Side-chain substitutions in an antibody Fv modelled against UDP-glucose 4-epimerase

The target was UDP-glucose 4-epimerase from Paraburkholderia, possibly a single domain of it, with the sequence: MNLSGKVDGDGWTVTACARESGTEFGCLIGTSVAAPDGVVVREFTHDRNFSTPQEAVLDGLKQGMSWVDLTTSNTICAA

The starting Fv, numbered sequentially along each chain, was: VH: QVQLVQSGAEVKKPGASVKVSCKAFGYIFTNRRIHWVRQAPGQGLEWVGWIGPRRGRTNYAQKFQGRVTMTRDTSISTAYMELSRLRSDDTAVYYCARDLGLFLAFDIWGQGTMVTVSS VL: DIQMTQSPSSVSASVGDRVTIACRASESVMIMLNWYQQRPGKAPQLLIYASYLLHSGVPSRFSGSGSGTDFTLTINSLQPEDFATYYCQQDWDYPLTFGGGTKLEIK

Co-folded model of the target and the binder:
């Protein structure tokens, strides 16, 4: 069972999906950020595992948002 | 202190439009979406939509698509909701609320604006 | 649209009681479920988000649980200020939808 979370905002989205890893849970994180010539899409795995899928999803959303903030800051600097 | 302050009560006739304002204090206005939620007298809560203050992107509940327009003025940290072609069942208290950023849960609410639509 | 069904629609209880309020989604909302308290004549106030995370400043007698379609809000040792209407709200899919509310009344 793959517990998931998602949130979207003004020109961006974040998704987090828990993945079983032995007795722990990792998280597959997706981000998208609007840009002038399209959408910047990234998919990556959380750098830590968690004891519950709820924790994996919650921390996954936080890490995804950090990537959105970084990507948005780079876009803001260019603009 | 973080707060949202809304414009005053409105009385309108059917067919008219209403524009409600929501001014933000105590936080960076462009960091959080502003949602609009309404509550008819004695009834529950109904989500109308949100506006992202940074880019002005909107997301409206389909029920209001075509009748609602959300805008903002970042220079005065103010969001607006305009509802057109009013009918009696639009009578409600209209709240603005900001979300948590990572979640579309509403941590700060305005005081509400009563909009009464009567012939 | 995801329908949110709350039960009971009202409950009568005494100060000191433990009260549990249920919220059911018509389809899975994962953990994307929030709870609000609304006192008469006031705007709602956030209690719980992400099913079980307590919002800052909310007393620890409030707790939330559940995932998927079935969620509960529990109030341990009910206080006089807890008599209000409680709403659940999902933020998994658009439109965002609220439950019909549960009115908590003094016995």
């Amino acid at each position: 069972m793959n517990l998931s979370g998602k949130v979207d905002g003004d020109g961006w989205t974040v998704t987090a999906c828990a993945r079983e890893s032995g007795t722990e849970f990792g998280c597959l994180i997706g981000t998208s950020v609007a840009a002038p010539d399209g959408v910047v899409v990234r998919e990556f795995t959380h750098d830590r595992n968690f004891s519950t899928p709820q924790e994996a999803v919650l921390d996954g959303l936080k890490q995804g948002m950090s990537w959105v903030d970084l990507t948005t800051s780079n876009t803001i600097c260019a603009a | 202190q973080v707060q949202l302050v809304q414009s005053g009560a409105e009385v309108k006739k059917p067919g008219a439009s209403v524009k409600v304002s929501c001014k933000a204090f105590g936080y960076i206005f462009t960091n959080r979406r502003i949602h609009w939620v309404r509550q008819a007298p004695g009834q529950g809560l109904e989500w109308v939509g949100w506006i992202g203050p940074r880019r002005g992107r909107t997301n409206y509940a389909q029920k209001f698509q075509g009748r609602v327009t959300m805008t903002r003025d970042t220079s005065i940290s103010t969001a607006y909701m305009e509802l057109s072609r009013l009918r009696s069942d639009d009578t409600a208290v209209y709240y603005c609320a900001r979300d948590l950023g990572l979640f579309l849960a509403f941590d700060i609410w305005g005081q509400g604006t009563m909009v009464t639509v009567s012939s | 649209d995801i329908q949110m069904t709350q039960s009971p629609s009202s409950v009568s209880a005494s100060v000191g009681d433990r009260v549990t309020i249920a919220c059911r989604a018509s389809e899975s909302v994962m953990i994307m479920l929030n709870w609000y308290q609304q006192r008469p004549g006031k705007a709602p106030q956030l209690l719980i988000y992400a099913s079980y995370l307590l919002h800052s400043g909310v007393p620890s007698r409030f707790s939330g649980s559940g995932s998927g379609t079935d969620f509960t809000l529990t109030i341990n040792s009910l206080q006089p200020e807890d008599f209000a209407t409680y709403y659940c709200q999902q933020d998994w899919d658009y439109p965002l939808t609220f439950g019909g509310g549960t009115k908590l009344e003094i016995k």

All structures and effects on binding described here came from computational prediction, and none was measured in a laboratory.

The first step was light Tyr52His, in CDR-L2, where the tyrosine lay against Gln54 and Leu58 of a target helix. Carrying this substitution, the modelled complex appeared far less stable than that of the parent, meaning the best design so far. No reliable binding arrangement emerged. The smaller, more polar imidazole may have covered the leucine poorly.

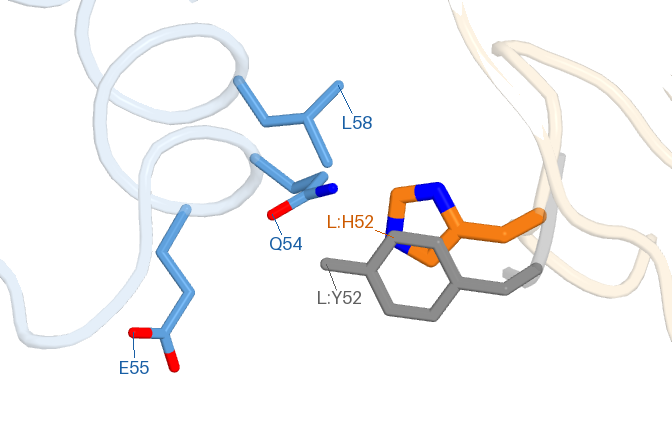
Light Tyr52His is shown with the old side chain in gray, the new one in orange and target Gln54, Glu55 and Leu58 in blue. Only one of the repeated predictions is pictured each time, with dashes for its possible hydrogen bonds; the text counts only contacts that most of the models share.

Heavy Arg57Asn changed a CDR-H2 residue that rested on Asp10 in a target loop. The binder bearing it was predicted to engage the target much less tightly than the parent did. Its contacts could not be assigned, but asparagine lacks both the reach and the positive charge that probably suited arginine to an acidic neighbour.

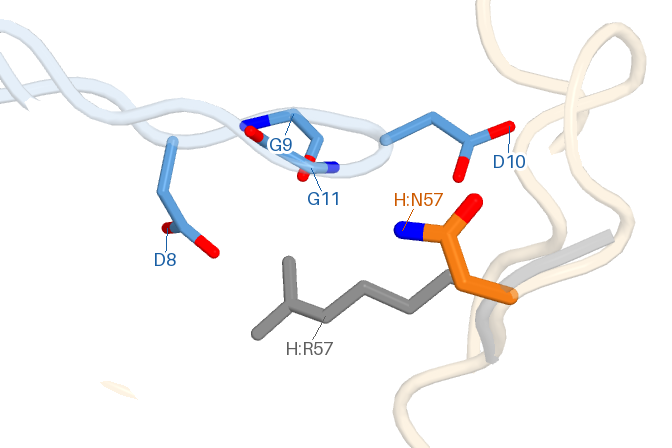
Heavy Arg57Asn is overlaid on the parent's pose beside target Asp8, Gly9, Asp10 and Gly11.

Light Trp92Tyr altered CDR-L3, where the tryptophan covered target strand residues Ser4, Gly5 and Lys6 and formed a backbone hydrogen bond to Lys6. With this substitution applied, contact with the target was expected to weaken sharply. The variant could not be placed with confidence. A broad indole can lie across the backbone exposed at a glycine, and a single ring plausibly offered too little surface.

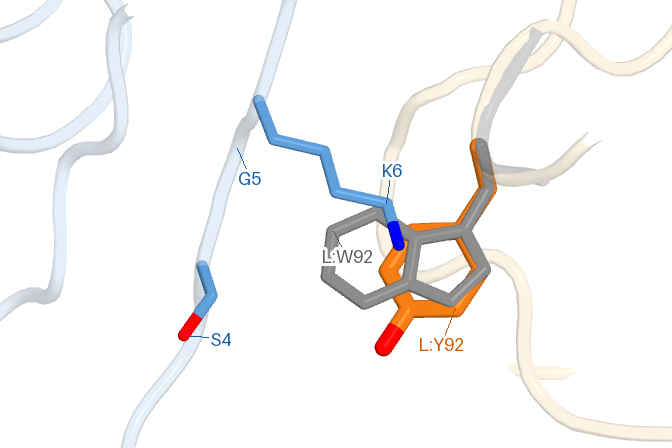
Light Trp92Tyr is superimposed on the parent's pose with target Ser4, Gly5 and Lys6.

Heavy Leu104Trp enlarged a CDR-H3 side chain that touched Val7 on the same target strand. Under this substitution, predicted binding was far worse. The geometry of the complex was uncertain, although the indole may have been too bulky for a space that accommodated leucine.

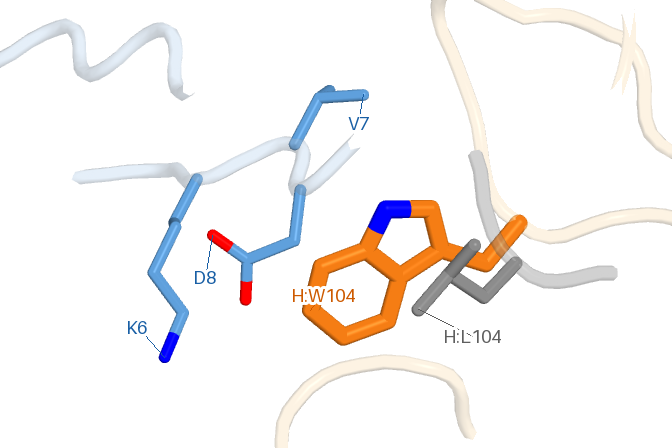
Heavy Leu104Trp is shown with target Lys6, Val7 and Asp8.

Heavy Gly52His added a side chain at a CDR-H2 position that only grazed target Asp10. Set against the parent, the variant was computed to be a much weaker binder. It had no dependable pose, and the glycine's marginal contact did not explain the loss. Histidine might have crowded the loop or changed its backbone conformation.

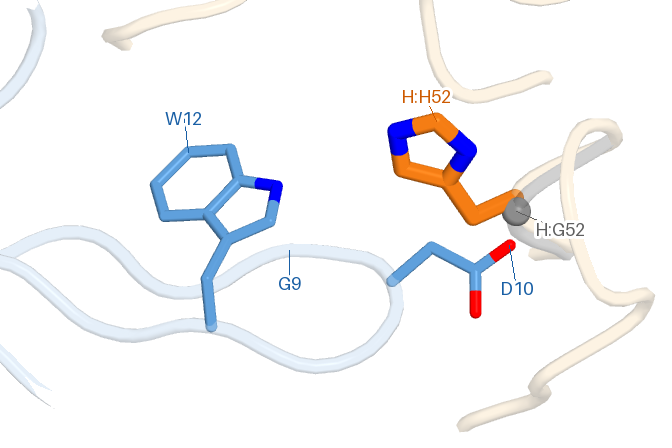
Heavy Gly52His is laid onto the parent's pose near target Gly9, Asp10 and Trp12.

The next step, heavy Leu102Arg, replaced the CDR-H3 leucine that sat against target helix residues Leu61, Lys62 and Met65. With arginine there, the predicted complex appeared far less stable than the parent's. No new contacts could be trusted. A likely cause was the introduction of a positive charge onto a largely nonpolar patch, next to a lysine of like charge.

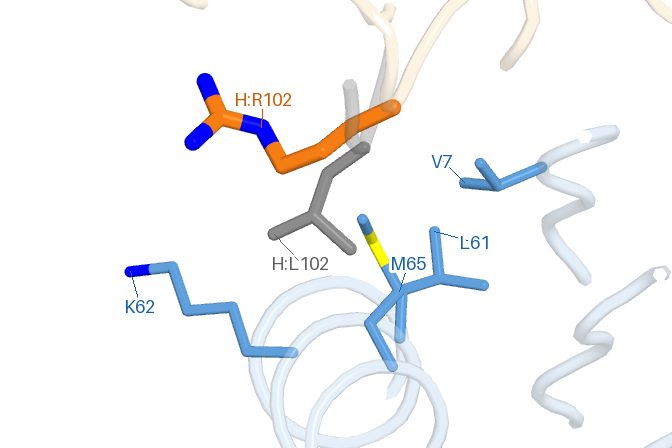
Heavy Leu102Arg is shown among target Val7, Leu61, Lys62 and Met65.

Light Tyr52Phe removed only the hydroxyl from the ring that met target Gln54 and Leu58. In the model, this binder engaged the target much less tightly than the parent did, and its placement was unresolved. Together with the histidine variant, this suggested that an aromatic ring alone was insufficient. The hydroxyl had no identified hydrogen bond to the target, however, so the contacts left the size of the loss unexplained.

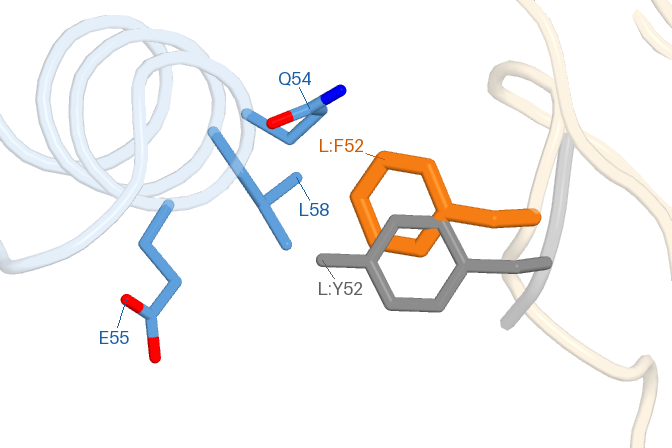
Light Tyr52Phe is shown beside target Gln54, Glu55 and Leu58.

Light Tyr94Lys put a positive charge in CDR-L3, where the tyrosine leaned on target Asp8. Once it was applied, contact with the target was predicted to weaken greatly. The structure was too uncertain to establish a salt bridge, and any attraction to the aspartate apparently did not make up for the missing ring.

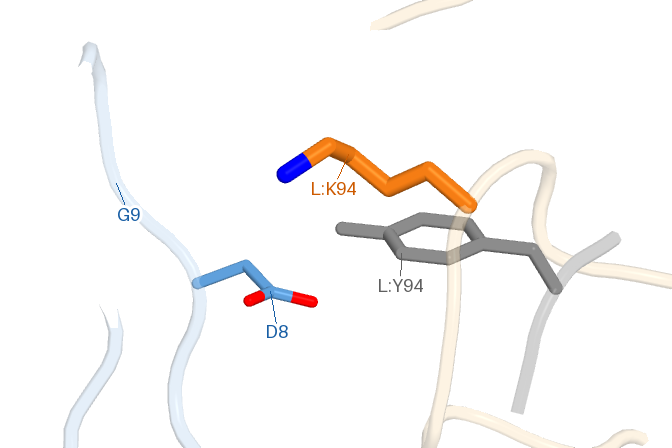
Light Tyr94Lys is shown with target Asp8 and Gly9.

Light Tyr94Asp placed the opposite charge at the same position beside target Asp8. Under this substitution, computed binding was far worse than the parent's, with no well-defined complex. Repulsion between carboxylates may have contributed, but loss of the tyrosine's packing would account for the lysine result as well.

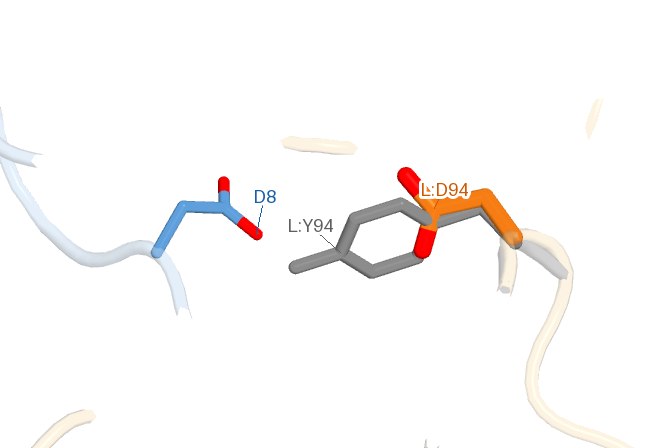
Light Tyr94Asp is overlaid on the parent's pose next to target Asp8.

Light Tyr94Arg exchanged the ring on target Asp8 for a flat, positively charged guanidinium group. Compared with the parent, this variant was a far weaker predicted binder, and its contacts remained undetermined. Since charges of either sign had fared badly, the position seemed to depend on the shape or hydroxyl of tyrosine more than on charge pairing.

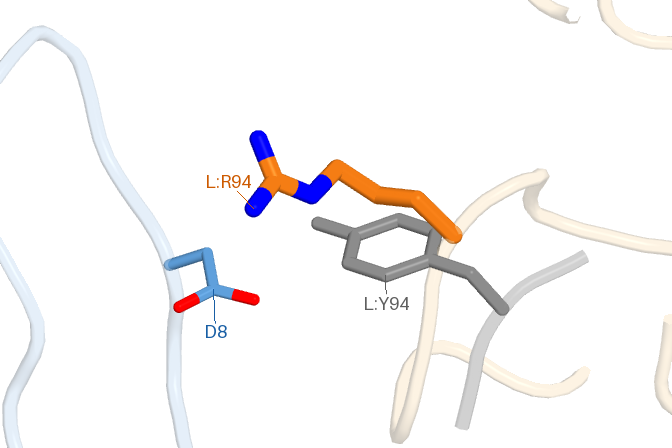
Light Tyr94Arg is shown with target Asp8.

Light Trp92Asp introduced a short acidic side chain in place of the indole spanning target Ser4, Gly5 and Lys6. The modelled complex carrying it appeared much less stable than the parent's. No credible pose supported an interaction with the lysine. As with tyrosine at this position, reduced coverage of the strand was a reasonable explanation. None of the substitutions up to this point was retained, so the starting design was still the parent.

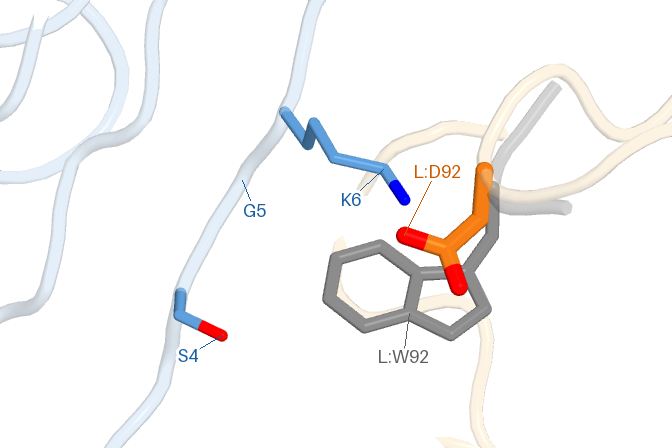
Light Trp92Asp is shown against target Ser4, Gly5 and Lys6.

Light Met32Gln changed a CDR-L1 residue that made only glancing contact with target Gly5 and Lys6. The binder bearing it was predicted to engage the target more tightly than the parent did, and it became the new parent. Light Gln32 formed a hydrogen bond to the backbone of target Lys6, while elsewhere heavy Arg55 gained contact with target Gly11. Glutamine is similar in length to methionine, and its amide probably gave the strand's exposed backbone a better polar partner.

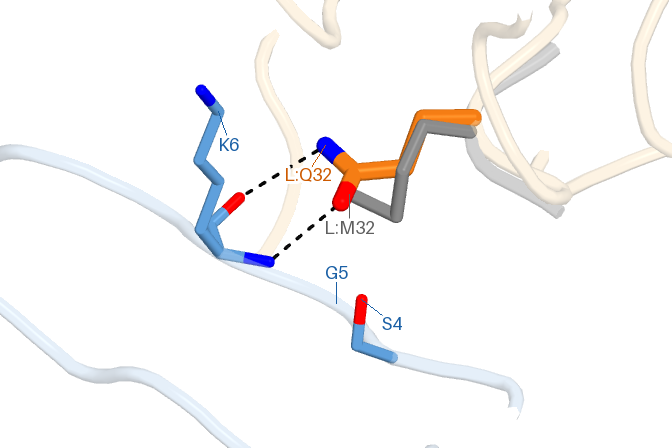
Light Met32Gln is shown alongside target Ser4, Gly5 and Lys6.

On this background, heavy Gly56Asp replaced a CDR-H2 glycine whose backbone was hydrogen-bonded to target Asp10. With the substitution applied, contact with the target was expected to weaken severely, and the glycine was kept. The variant could not be positioned reliably. The added carboxylate may have repelled target Asp10, or the turn may have required backbone angles that favor glycine.

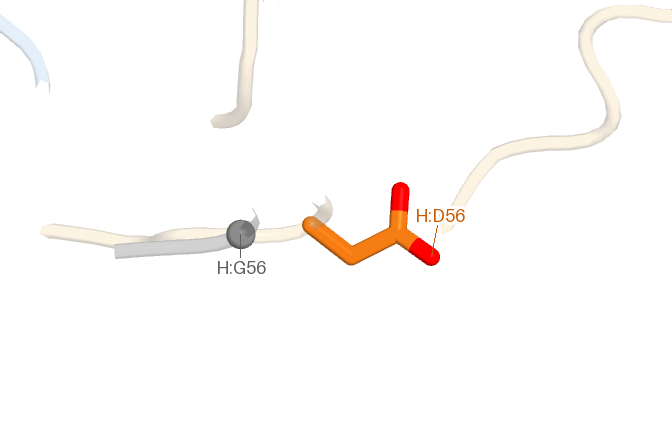
Heavy Gly56Asp is shown with no target residue near enough to be drawn.

Heavy Arg33Lys altered a CDR-H1 residue that, in the parent, donated a hydrogen bond to the backbone of target Asp8 and lay against Gly9. Under this substitution, predicted binding was better, and it was carried forward with light Met32Gln. Lysine preserved both interactions, so the contacts did not account for the gain. Its slimmer tip may simply have fitted more easily against the strand.

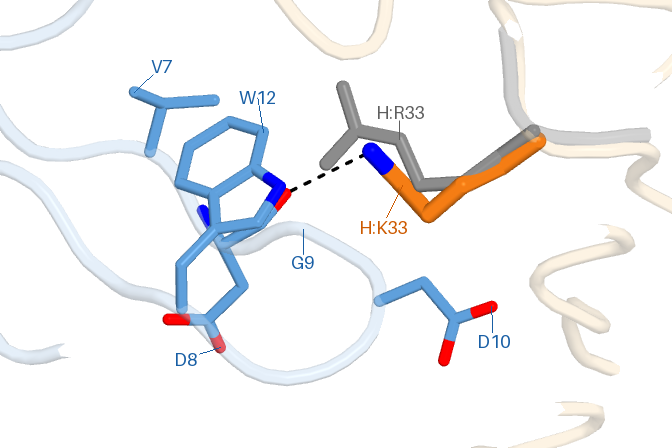
Heavy Arg33Lys is shown with target Val7, Asp8, Gly9, Asp10 and Trp12.

Heavy Pro53Leu replaced a CDR-H2 proline that scarcely reached target Asp10. Set against the parent, the variant was computed to be a stronger binder, and the substitution was retained. Leucine likewise only brushed Asp10, but heavy Asn31 in CDR-H1 gained contact with target Met65. The benefit was therefore probably indirect, perhaps because removing proline's backbone constraint let the neighbouring loops settle differently.

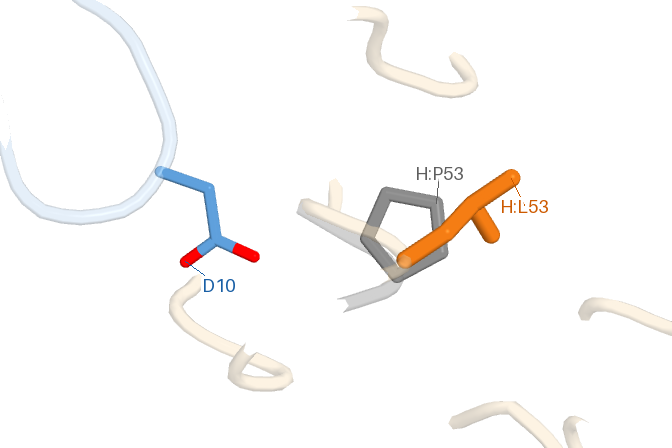
Heavy Pro53Leu is shown near target Asp10.

The best design overall combined light Met32Gln with heavy Arg33Lys/Pro53Leu. Its predicted binding was far better than that of the starting design, and its interface was modelled with confidence. Its sequence was: VH: QVQLVQSGAEVKKPGASVKVSCKAFGYIFTNRKIHWVRQAPGQGLEWVGWIGLRRGRTNYAQKFQGRVTMTRDTSISTAYMELSRLRSDDTAVYYCARDLGLFLAFDIWGQGTMVTVSS VL: DIQMTQSPSSVSASVGDRVTIACRASESVMIQLNWYQQRPGKAPQLLIYASYLLHSGVPSRFSGSGSGTDFTLTINSLQPEDFATYYCQQDWDYPLTFGGGTKLEIK

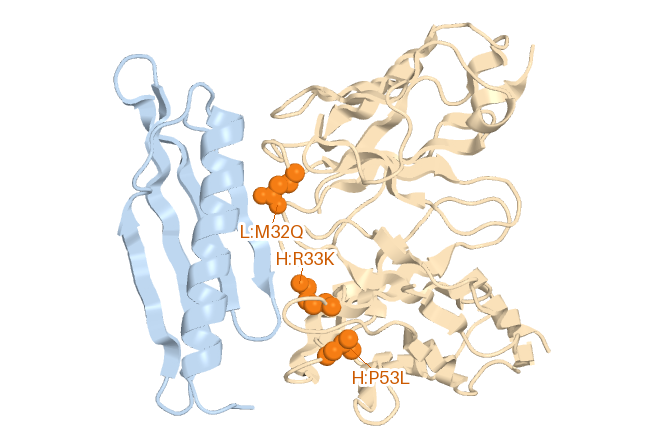
The whole final complex is shown with the target in pale blue, the binder in pale orange and the side chains of light Met32Gln and heavy Arg33Lys/Pro53Leu as orange spheres.

Taken together, the predictions favored a binder that both covered the target strand from Ser4 to Gly9 and supplied it with hydrogen bonds. This called for large aromatics at light Trp92 and Tyr94, the latter hydrogen-bonded to target Asp8 in the final model, and a medium-sized aliphatic side chain at heavy Leu104. An amide at light Gln32 and an amine at heavy Lys33 met the strand's backbone. The target's helical face around Leu58, Leu61 and Met65 favored mostly nonpolar packing, from heavy Leu102 and Phe103 and light Ile31, Tyr52 and Leu53, with heavy Asn31 hydrogen-bonded to target Asp69 nearby. Target Asp10 was held by the backbone of heavy Arg54, Arg55, Gly56 and Arg57, in a positively charged loop that fared better with leucine than proline at heavy position 53.

The predictions disfavored smaller side chains at light Tyr52 and Trp92, charges at light Tyr94 and heavy Leu102, extra bulk at heavy Leu104, a short neutral residue at heavy Arg57, and the side chains tried at heavy Gly52 and Gly56. Because those variants lacked reliable structures, the reasons remained inferences. What the models favored was keeping the existing packing intact and offering the target's exposed backbone well-fitted polar partners.